Scientist: The target is a DUF2158 domain-containing protein from Pseudomonadota.

Target sequence: MNLKPGDVVILKSGGQAMTVAEARADDAVCVWMGEEGDLFRETLPLAVLEAIEVEDEDDDEDEDEDEDEDAESSKVA

Starting nanobody sequence: QLQLVESGGGLVQAGGSMRLSCAASRNIRRETMGWHRQAPGKQRELVAKILSKGTHYADSVKGRFTISRDNTKNTVYLQMNSLKVEDTAVYYCAALDYIEFRYYWGQGTQVTVSS

Predicted complex (target, then binder):
């Protein structure tokens, strides 16, 4: 598992997702928002963590060419 | 330094809907963003949060509120439906700085739900 700051992880046992603040050889510093407006930080072994796929910053993937017909639009840019 | 500005609050009747917005002064794509609220005489509480992947809601708002993010506008939203009088509070936008281990807070926007 190859974590970097900003990655999202969860304990293999479940619970809320956490953000990695620092990745180390055998553990990572993880932080998360608490339910009463508090902020938590814990150093957790990598063995108990599971990485969640980082959400892509975009996008709608409208890439795809077209649907088969151009219903309304048209013009492409 | 990150600035957060909430908007969208106001007065609404119970059962109604309202959408809050939180505009950030810089990219927030990797930060956890959250909405918190504080009613008079009560402790501030997390309402909803959104990470780069995943969301979480307080039990009291599940099914009624939806948090979302538009990274191209550096803005986070809270859609509030089926509002109840007990949802009346000042709502604050927050960002988690995971490097410095601190919150950034907006100034708050009042939401008042009348019966």
């Amino acid at each position: 598992m190859n974590l970097k700051p900003g990655d999202v992880v969860i304990l293999k046992s479940g619970g809320q997702a956490m953000t990695v603040a620092e990745a180390r050889a055998d553990d990572a510093v993880c932080v998360w928002m608490g339910e009463e407006g508090d902020l938590f930080r814990e150093t957790l072994p990598l063995a108990v963590l599971e990485a969640i796929e980082v959400e892509d910053e975009d996008d709608d993937e409208d890439e795809d060419e077209d649907e088969d017909e151009d219903a309304e639009s048209s013009k492409v840019a | 330094q990150l600035q957060l500005v909430e908007s969208g609050g106001g007065l609404v009747q119970a059962g109604g809907s309202m959408r809050l917005s939180c505009a950030a002064s810089r990219n927030i794509r990797r930060e956890t963003m959250g909405w918190h609220r504080q009613a008079p005489g009560k402790q501030r509480e997390l309402v909803a949060k959104i990470l780069s992947k995943g969301t979480h809601y307080a039990d009291s708002v599940k099914g009624r509120f939806t948090i979302s993010r538009d990274n191209t506008k550096n803005t986070v939203y809270l859609q509030m439906n089926s509002l109840k009088v007990e949802d009346t509070a000042v709502y604050y936008c927050a960002a988690l700085d995971y490097i410095e281990f601190r919150y950034y807070w907006g100034q708050g926007t009042q939401v008042t739900v009348s019966s």

All structures and binding effects here come from a computer model, not from measurement.

What happens when the binder takes two changes together, Ser52 to Leu in CDR2 and Arg102 to Glu in CDR3?

Colleague: The candidate ranks higher and becomes the running best. Ser52 only grazes the target, whereas leucine rests against target Val8 and Val54. Position 102 just brushes target Leu39 either way. The added hydrophobic contact is a plausible cause, but the changes come together and the pose shifts, so neither can take the credit.

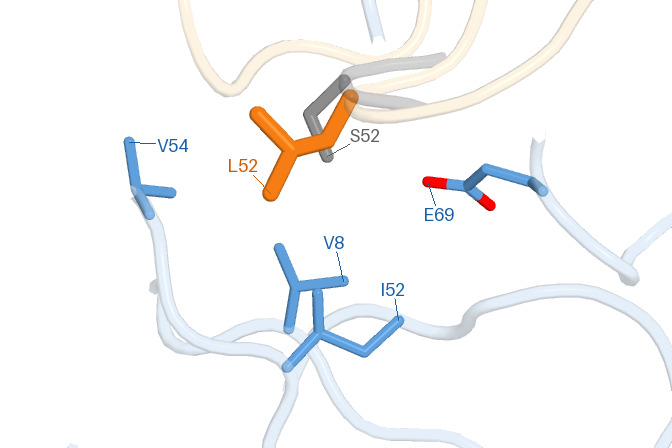
Binder Ser52 to Leu, with the old side chain in gray, the new one in orange, and target residues including Val8, Ile52 and Val54 in blue. Here and below, any dashes link polar atoms that lie close in one sampled model; some don't hold up in repeat predictions, and the text doesn't count them.

Scientist: What about Tyr98 to Arg in the binder's CDR3?

Colleague: Predicted binding is far weaker, so tyrosine stays. Its ring lies across target Pro5, Gly6, Thr19, Ala21 and Val31. With arginine, the model cannot place the binder reliably, so there are no new contacts to interpret. A flexible, charged side chain probably suits this largely nonpolar patch poorly.

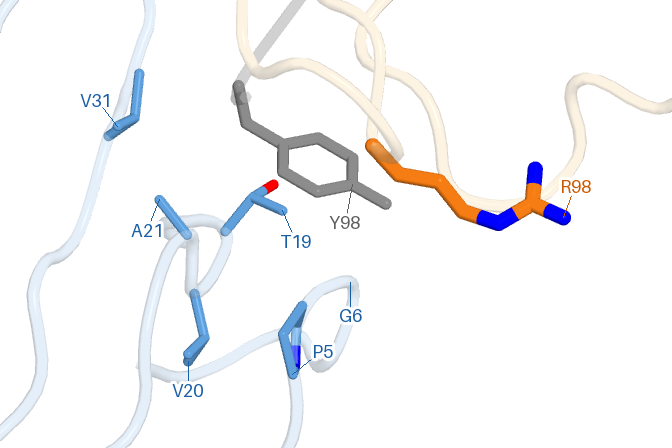
Binder Tyr98 to Arg, overlaid on the earlier pose near target Pro5, Thr19, Ala21 and Val31.

Scientist: How does Lys49 to Ser in CDR2 fare?

Colleague: The modelled interface improves, and this is the new running best. Lysine hydrogen-bonds to target Gln16 and the Met33 backbone and leans on Met33, which serine hardly reaches. The binder resettles, its Leu51 gaining contact with target Val8 while its Lys53 leaves target Ile52. Perhaps the smaller residue allows a fit worth more than the lost hydrogen bonds.

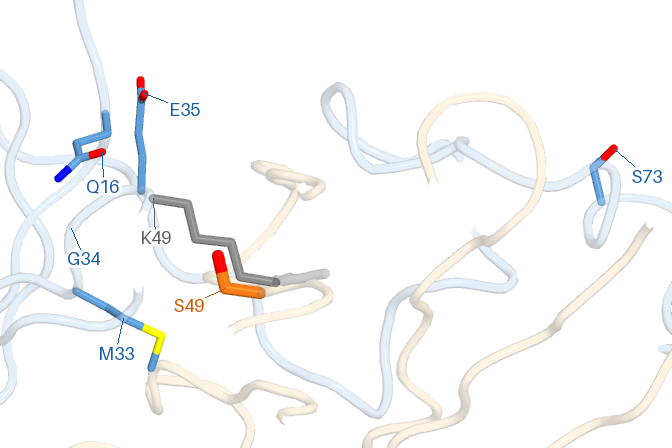
Binder Lys49 to Ser beside target Gln16, Met33, Gly34 and Glu35.

Scientist: And Phe101 to Asp in CDR3?

Colleague: Predicted affinity falls sharply. Phenylalanine covers target Val31, Leu39, Phe40 and Arg41. In a shifted pose, aspartate keeps only Arg41, with which it forms a salt bridge. That charge pair apparently cannot replace the ring's broad hydrophobic contact.

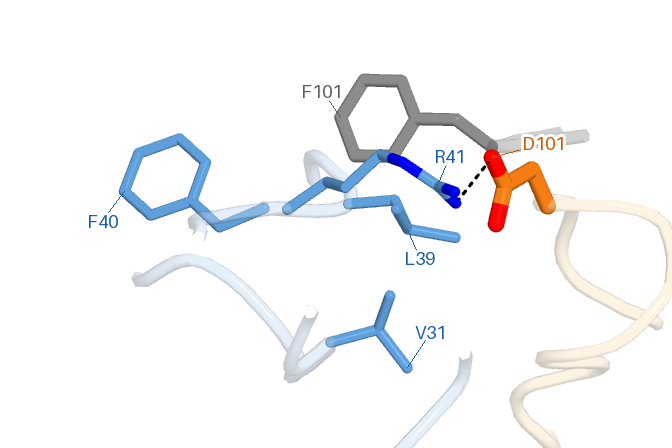
Binder Phe101 to Asp with target Val31, Leu39, Phe40 and Arg41.

Scientist: What does the binder's Leu52 to Ile do?

Colleague: It ranks lower, so leucine is retained. Both isomers touch target Val8 and Val54, but only leucine also lies against target Ile52. Isoleucine branches closer to the backbone, which suggests that shape matters here as well as hydrophobicity.

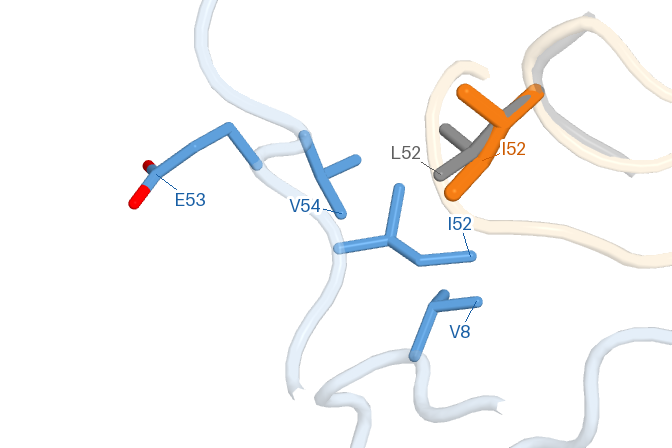
Binder Leu52 to Ile among target Val8, Ile52, Glu53 and Val54.

Scientist: Suppose Tyr103 in CDR3 changes to Phe?

Colleague: Predicted binding is essentially unchanged, and the running best keeps tyrosine. Either ring sits against target Met33 and Leu39. The hydrogen bond to the backbone of target Gly37 disappears, as does the contact between binder Leu96 and target Trp32. The ring seems to matter more than its hydroxyl.

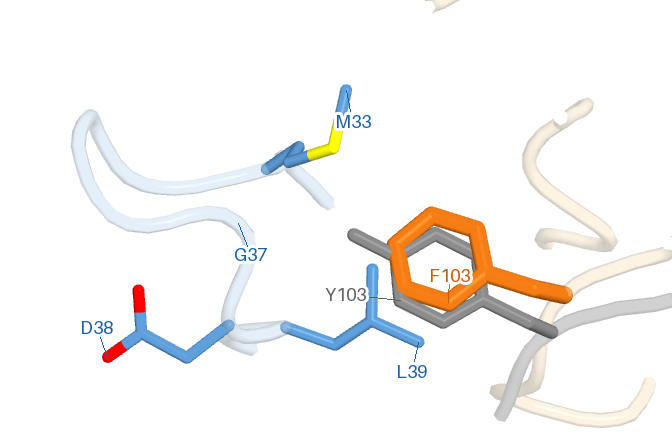
Binder Tyr103 to Phe near target Met33, Gly37, Asp38 and Leu39.

Scientist: In CDR1, what comes of Arg29 to Asn?

Colleague: The candidate ranks about level and is not carried forward. Arginine touches target Val54, while asparagine finds no lasting partner and the pose moves. That arginine contact therefore appears to contribute little.

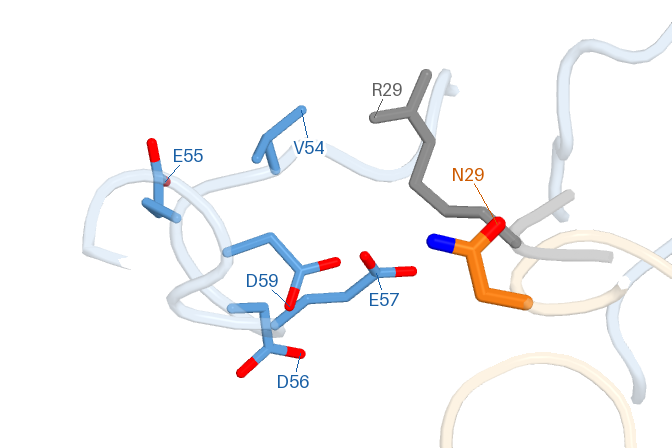
Binder Arg29 to Asn alongside target Val54, Glu55, Asp56 and Glu57.

Scientist: How about the binder's Phe101 to Arg?

Colleague: The modelled interface deteriorates, so phenylalanine remains. Arginine forms a salt bridge with target Glu22, but lies against the like-charged target Arg41 and gives up Val31, Leu39 and Phe40. As with aspartate, a new salt bridge seems a poor trade for covering those nonpolar side chains.

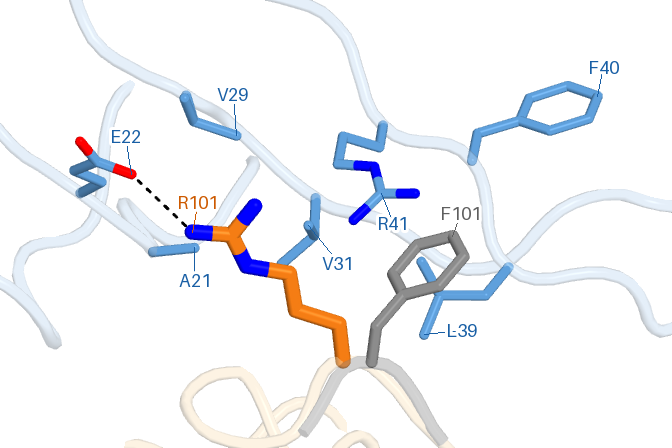
Binder Phe101 to Arg with target Glu22, Val31, Leu39, Phe40 and Arg41.

Scientist: What if Arg29 to Tyr in CDR1 is paired with Ser49 to Phe in CDR2?

Colleague: That pair ranks far lower and is dropped. Tyrosine only skims target Val54, where arginine makes fuller contact. Phenylalanine presses against target Gln16 and Met33, reaching further than serine, while binder Leu46 loses target Met33 and binder Leu51 loses target Val8. Bulk at 49 may disturb its neighbours, consistent with serine outranking lysine, though this candidate cannot separate the two changes.

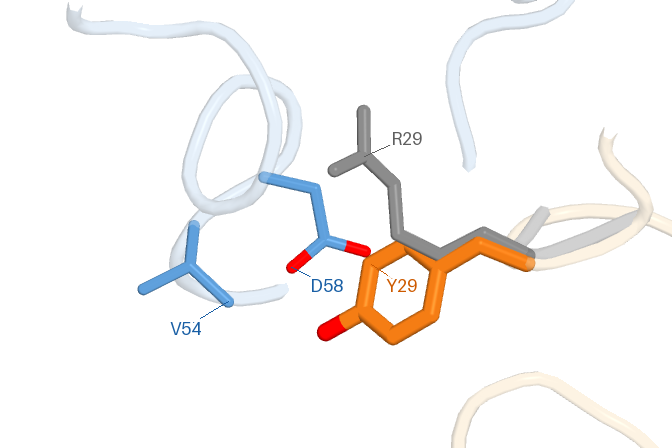
Binder Arg29 to Tyr near target Val54 and Asp58, with the old binder overlaid on the new pose.

Scientist: What is the result of Leu51 to His in CDR2?

Colleague: Predicted binding is much weaker. Leucine nestles against target Val8 and Ala17. In a rearranged pose, histidine instead meets target Met18 and Met33 and hydrogen-bonds to Thr19, while binder Thr32 and Leu46 both lose Met33. The polar ring is probably a poor match for the small hydrophobic patch that leucine occupies.

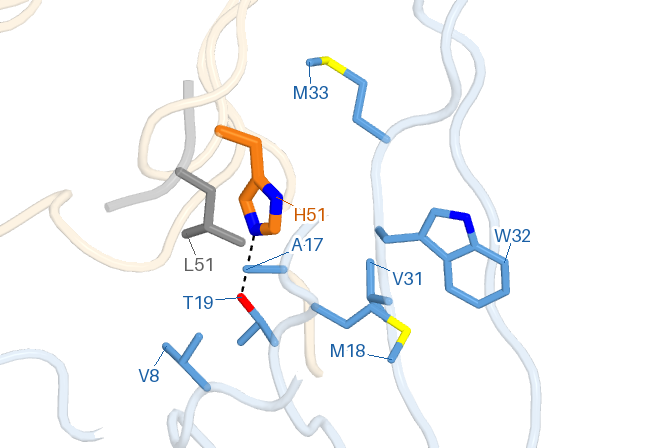
Binder Leu51 to His with target Val8, Ala17, Met18, Thr19 and Met33.

Scientist: And the binder's Arg29 to Tyr together with Glu102 to Met?

Colleague: Predicted affinity falls, and neither change is kept. Position 29 exchanges its contact with target Val54 for a glancing one with Asp56. Methionine, like glutamate, scarcely meets target Leu39. The pose shifts, moving the binder's framework Leu46 from target Glu36 and Gly37 toward Gly34, but these contacts do not clearly explain the decline.

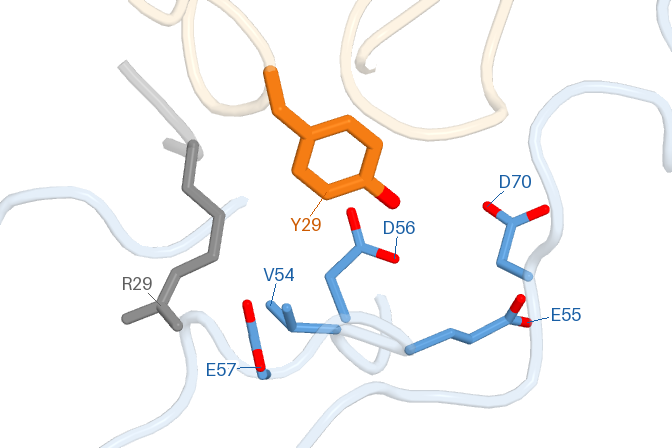
Binder Arg29 to Tyr beside target Val54, Glu55, Asp56 and Glu57.

Scientist: How do Thr32 to Val in CDR1 and Leu52 to Gln in CDR2 do together?

Colleague: The modelled interface deteriorates badly, so the running best stands. Valine preserves threonine's contact with target Met33. Glutamine still reaches target Val8 and Val54 and adds a hydrogen bond to the Glu55 backbone, but loses target Ile52 as the pose shifts. Placing an amide among nonpolar side chains may be costly, although the change at 32 could also contribute.

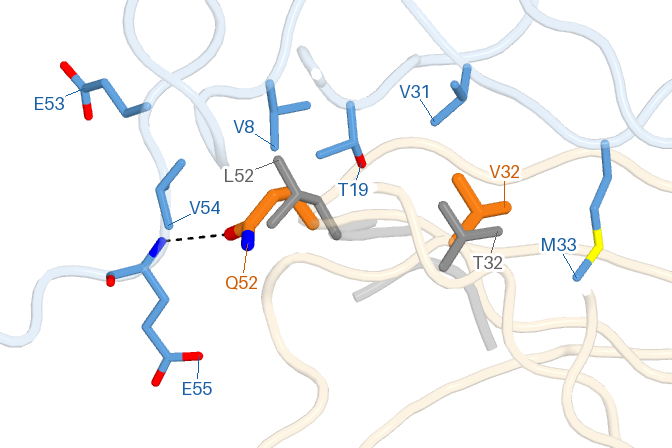
Binder Leu52 to Gln and Thr32 to Val with target Val8, Met33, Val54 and Glu55.

Scientist: What happens with Gly54 to Arg in CDR2?

Colleague: Predicted affinity rises, making this candidate the running best. Glycine has no consistent contact, while arginine lightly brushes target Ile10, Gly15, Ala17, Ile52 and Asp66. Its reach, and its positive charge near an acidic target, may help, but such faint contacts leave the cause uncertain.

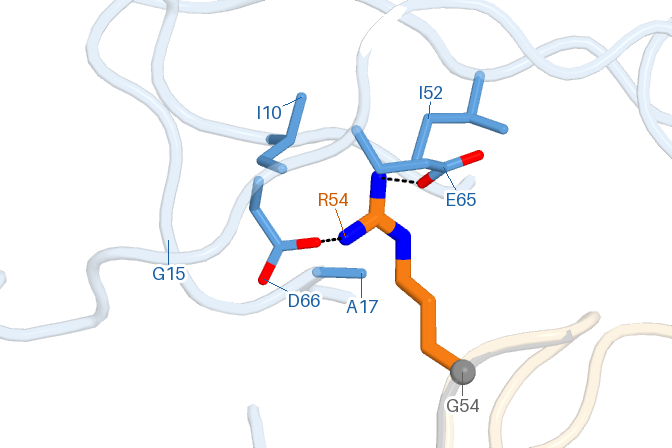
Binder Gly54 to Arg near target Ile10, Gly15, Ala17, Ile52 and Asp66, with the old binder overlaid on the new pose.

Scientist: Where does the binder's Leu51 to Phe rank?

Colleague: About the same, so leucine stays. Phenylalanine retains target Val8 and Ala17 and adds Met18, and binder Arg54 settles against Ala17. Set beside the histidine result, this suggests that the site accepts a ring provided it is nonpolar.

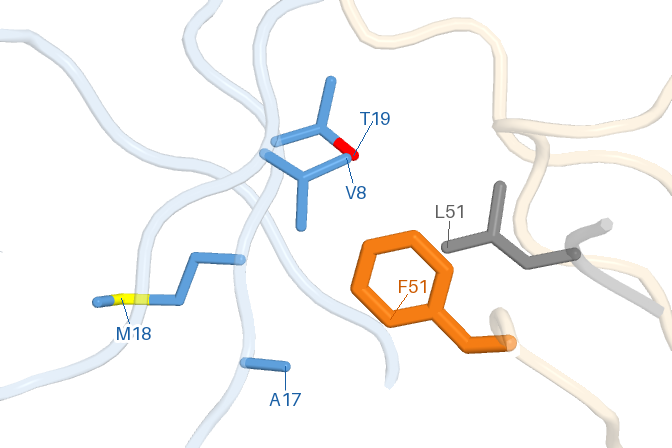
Binder Leu51 to Phe beside target Val8, Ala17, Met18 and Thr19.

Scientist: What about Ile99 to Trp with Phe101 to Thr, both in CDR3?

Colleague: Predicted binding is weaker, and the pair is set aside. Isoleucine only grazes target Ala21, whereas tryptophan rests on target Pro5 in a shifted pose. Threonine keeps target Leu39 and Arg41, hydrogen-bonding to the latter, but loses Val31 and Phe40. Losing the phenyl ring is a likely cause, given the other changes at 101, though tryptophan's own effect is unknown.

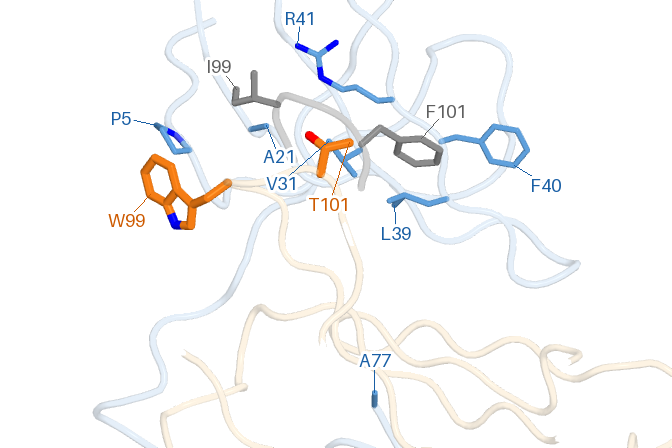
Binder Phe101 to Thr and Ile99 to Trp with target Pro5, Ala21, Val31, Leu39 and Arg41.

Scientist: How does the binder respond to Arg54 to Pro?

Colleague: The candidate ranks lower, so arginine is retained. Its light contacts vanish, and proline makes no stable ones. Binder Leu51 gains target Met18, but binder Leu46 loses target Glu36 and binder Tyr98 loses target Val31. Proline lacks arginine's reach and charge and may also constrain the loop.

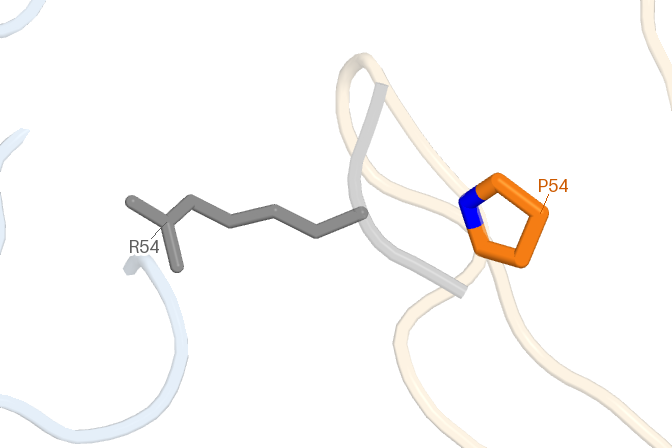
Binder Arg54 to Pro, with no target residue near enough to be drawn.

Scientist: And Tyr98 to Phe in CDR3?

Colleague: Predicted affinity holds roughly steady, and tyrosine stays. Phenylalanine still covers target Pro5, Gly6, Thr19 and Ala21, losing only Val31. Given the steep drop with arginine, the aromatic ring looks important and the hydroxyl dispensable.

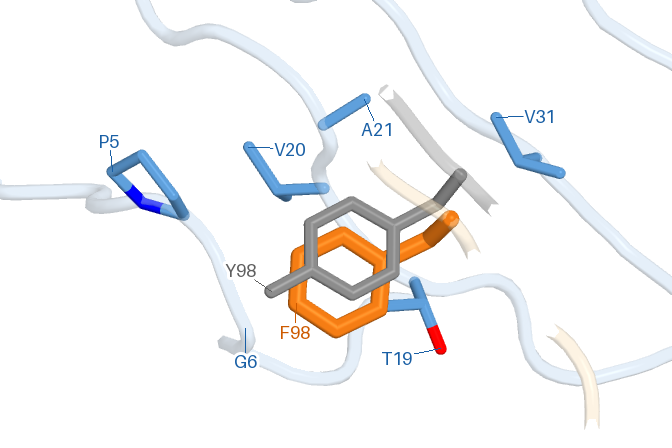
Binder Tyr98 to Phe with target Pro5, Gly6, Thr19, Ala21 and Val31.

Scientist: Which candidate ranks highest overall?

Colleague: The one carrying Lys49 to Ser, Ser52 to Leu, Gly54 to Arg and Arg102 to Glu. It ranks far higher than the start, and its modelled interface is moderately confident.

Its sequence is: QLQLVESGGGLVQAGGSMRLSCAASRNIRRETMGWHRQAPGKQRELVASILLKRTHYADSVKGRFTISRDNTKNTVYLQMNSLKVEDTAVYYCAALDYIEFEYYWGQGTQVTVSS

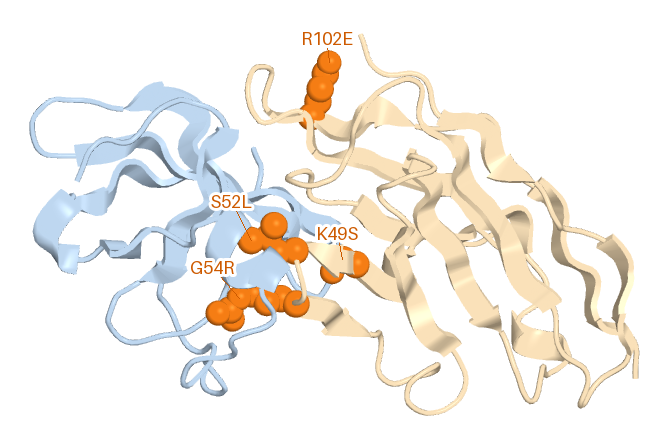
The whole final complex, with the target in pale blue, the binder in pale orange, and side chains that differ from the start as orange spheres.

Scientist: What does this target want from a binder?

Colleague: The predictions favor nonpolar coverage of its strands. In CDR3, that means aromatic rings: Tyr or Phe at 98 over target Pro5, Thr19 and Ala21, Phe at 101 over target Val31, Leu39 and Phe40, and Tyr or Phe at 103 against target Met33 and Leu39. In CDR2, they favor Leu or Phe at 51 and Leu at 52 around target Val8, with a small serine at 49 and arginine at 54.

Binder Arg30 forms a salt bridge with target Asp7, and binder Leu46, His56 and Leu96 add further contacts, though no candidate tests these positions. Position 29 appears less important.

The changes to avoid, by these predictions, are charged replacements for the rings at 98 and 101, histidine at 51, isoleucine at 52 and proline at 54, and probably also bulk at 49 or a polar residue at 52 or 101. At the hydrophobic patches, a new hydrogen bond or salt bridge is not expected to repay the loss of a well-fitting nonpolar side chain.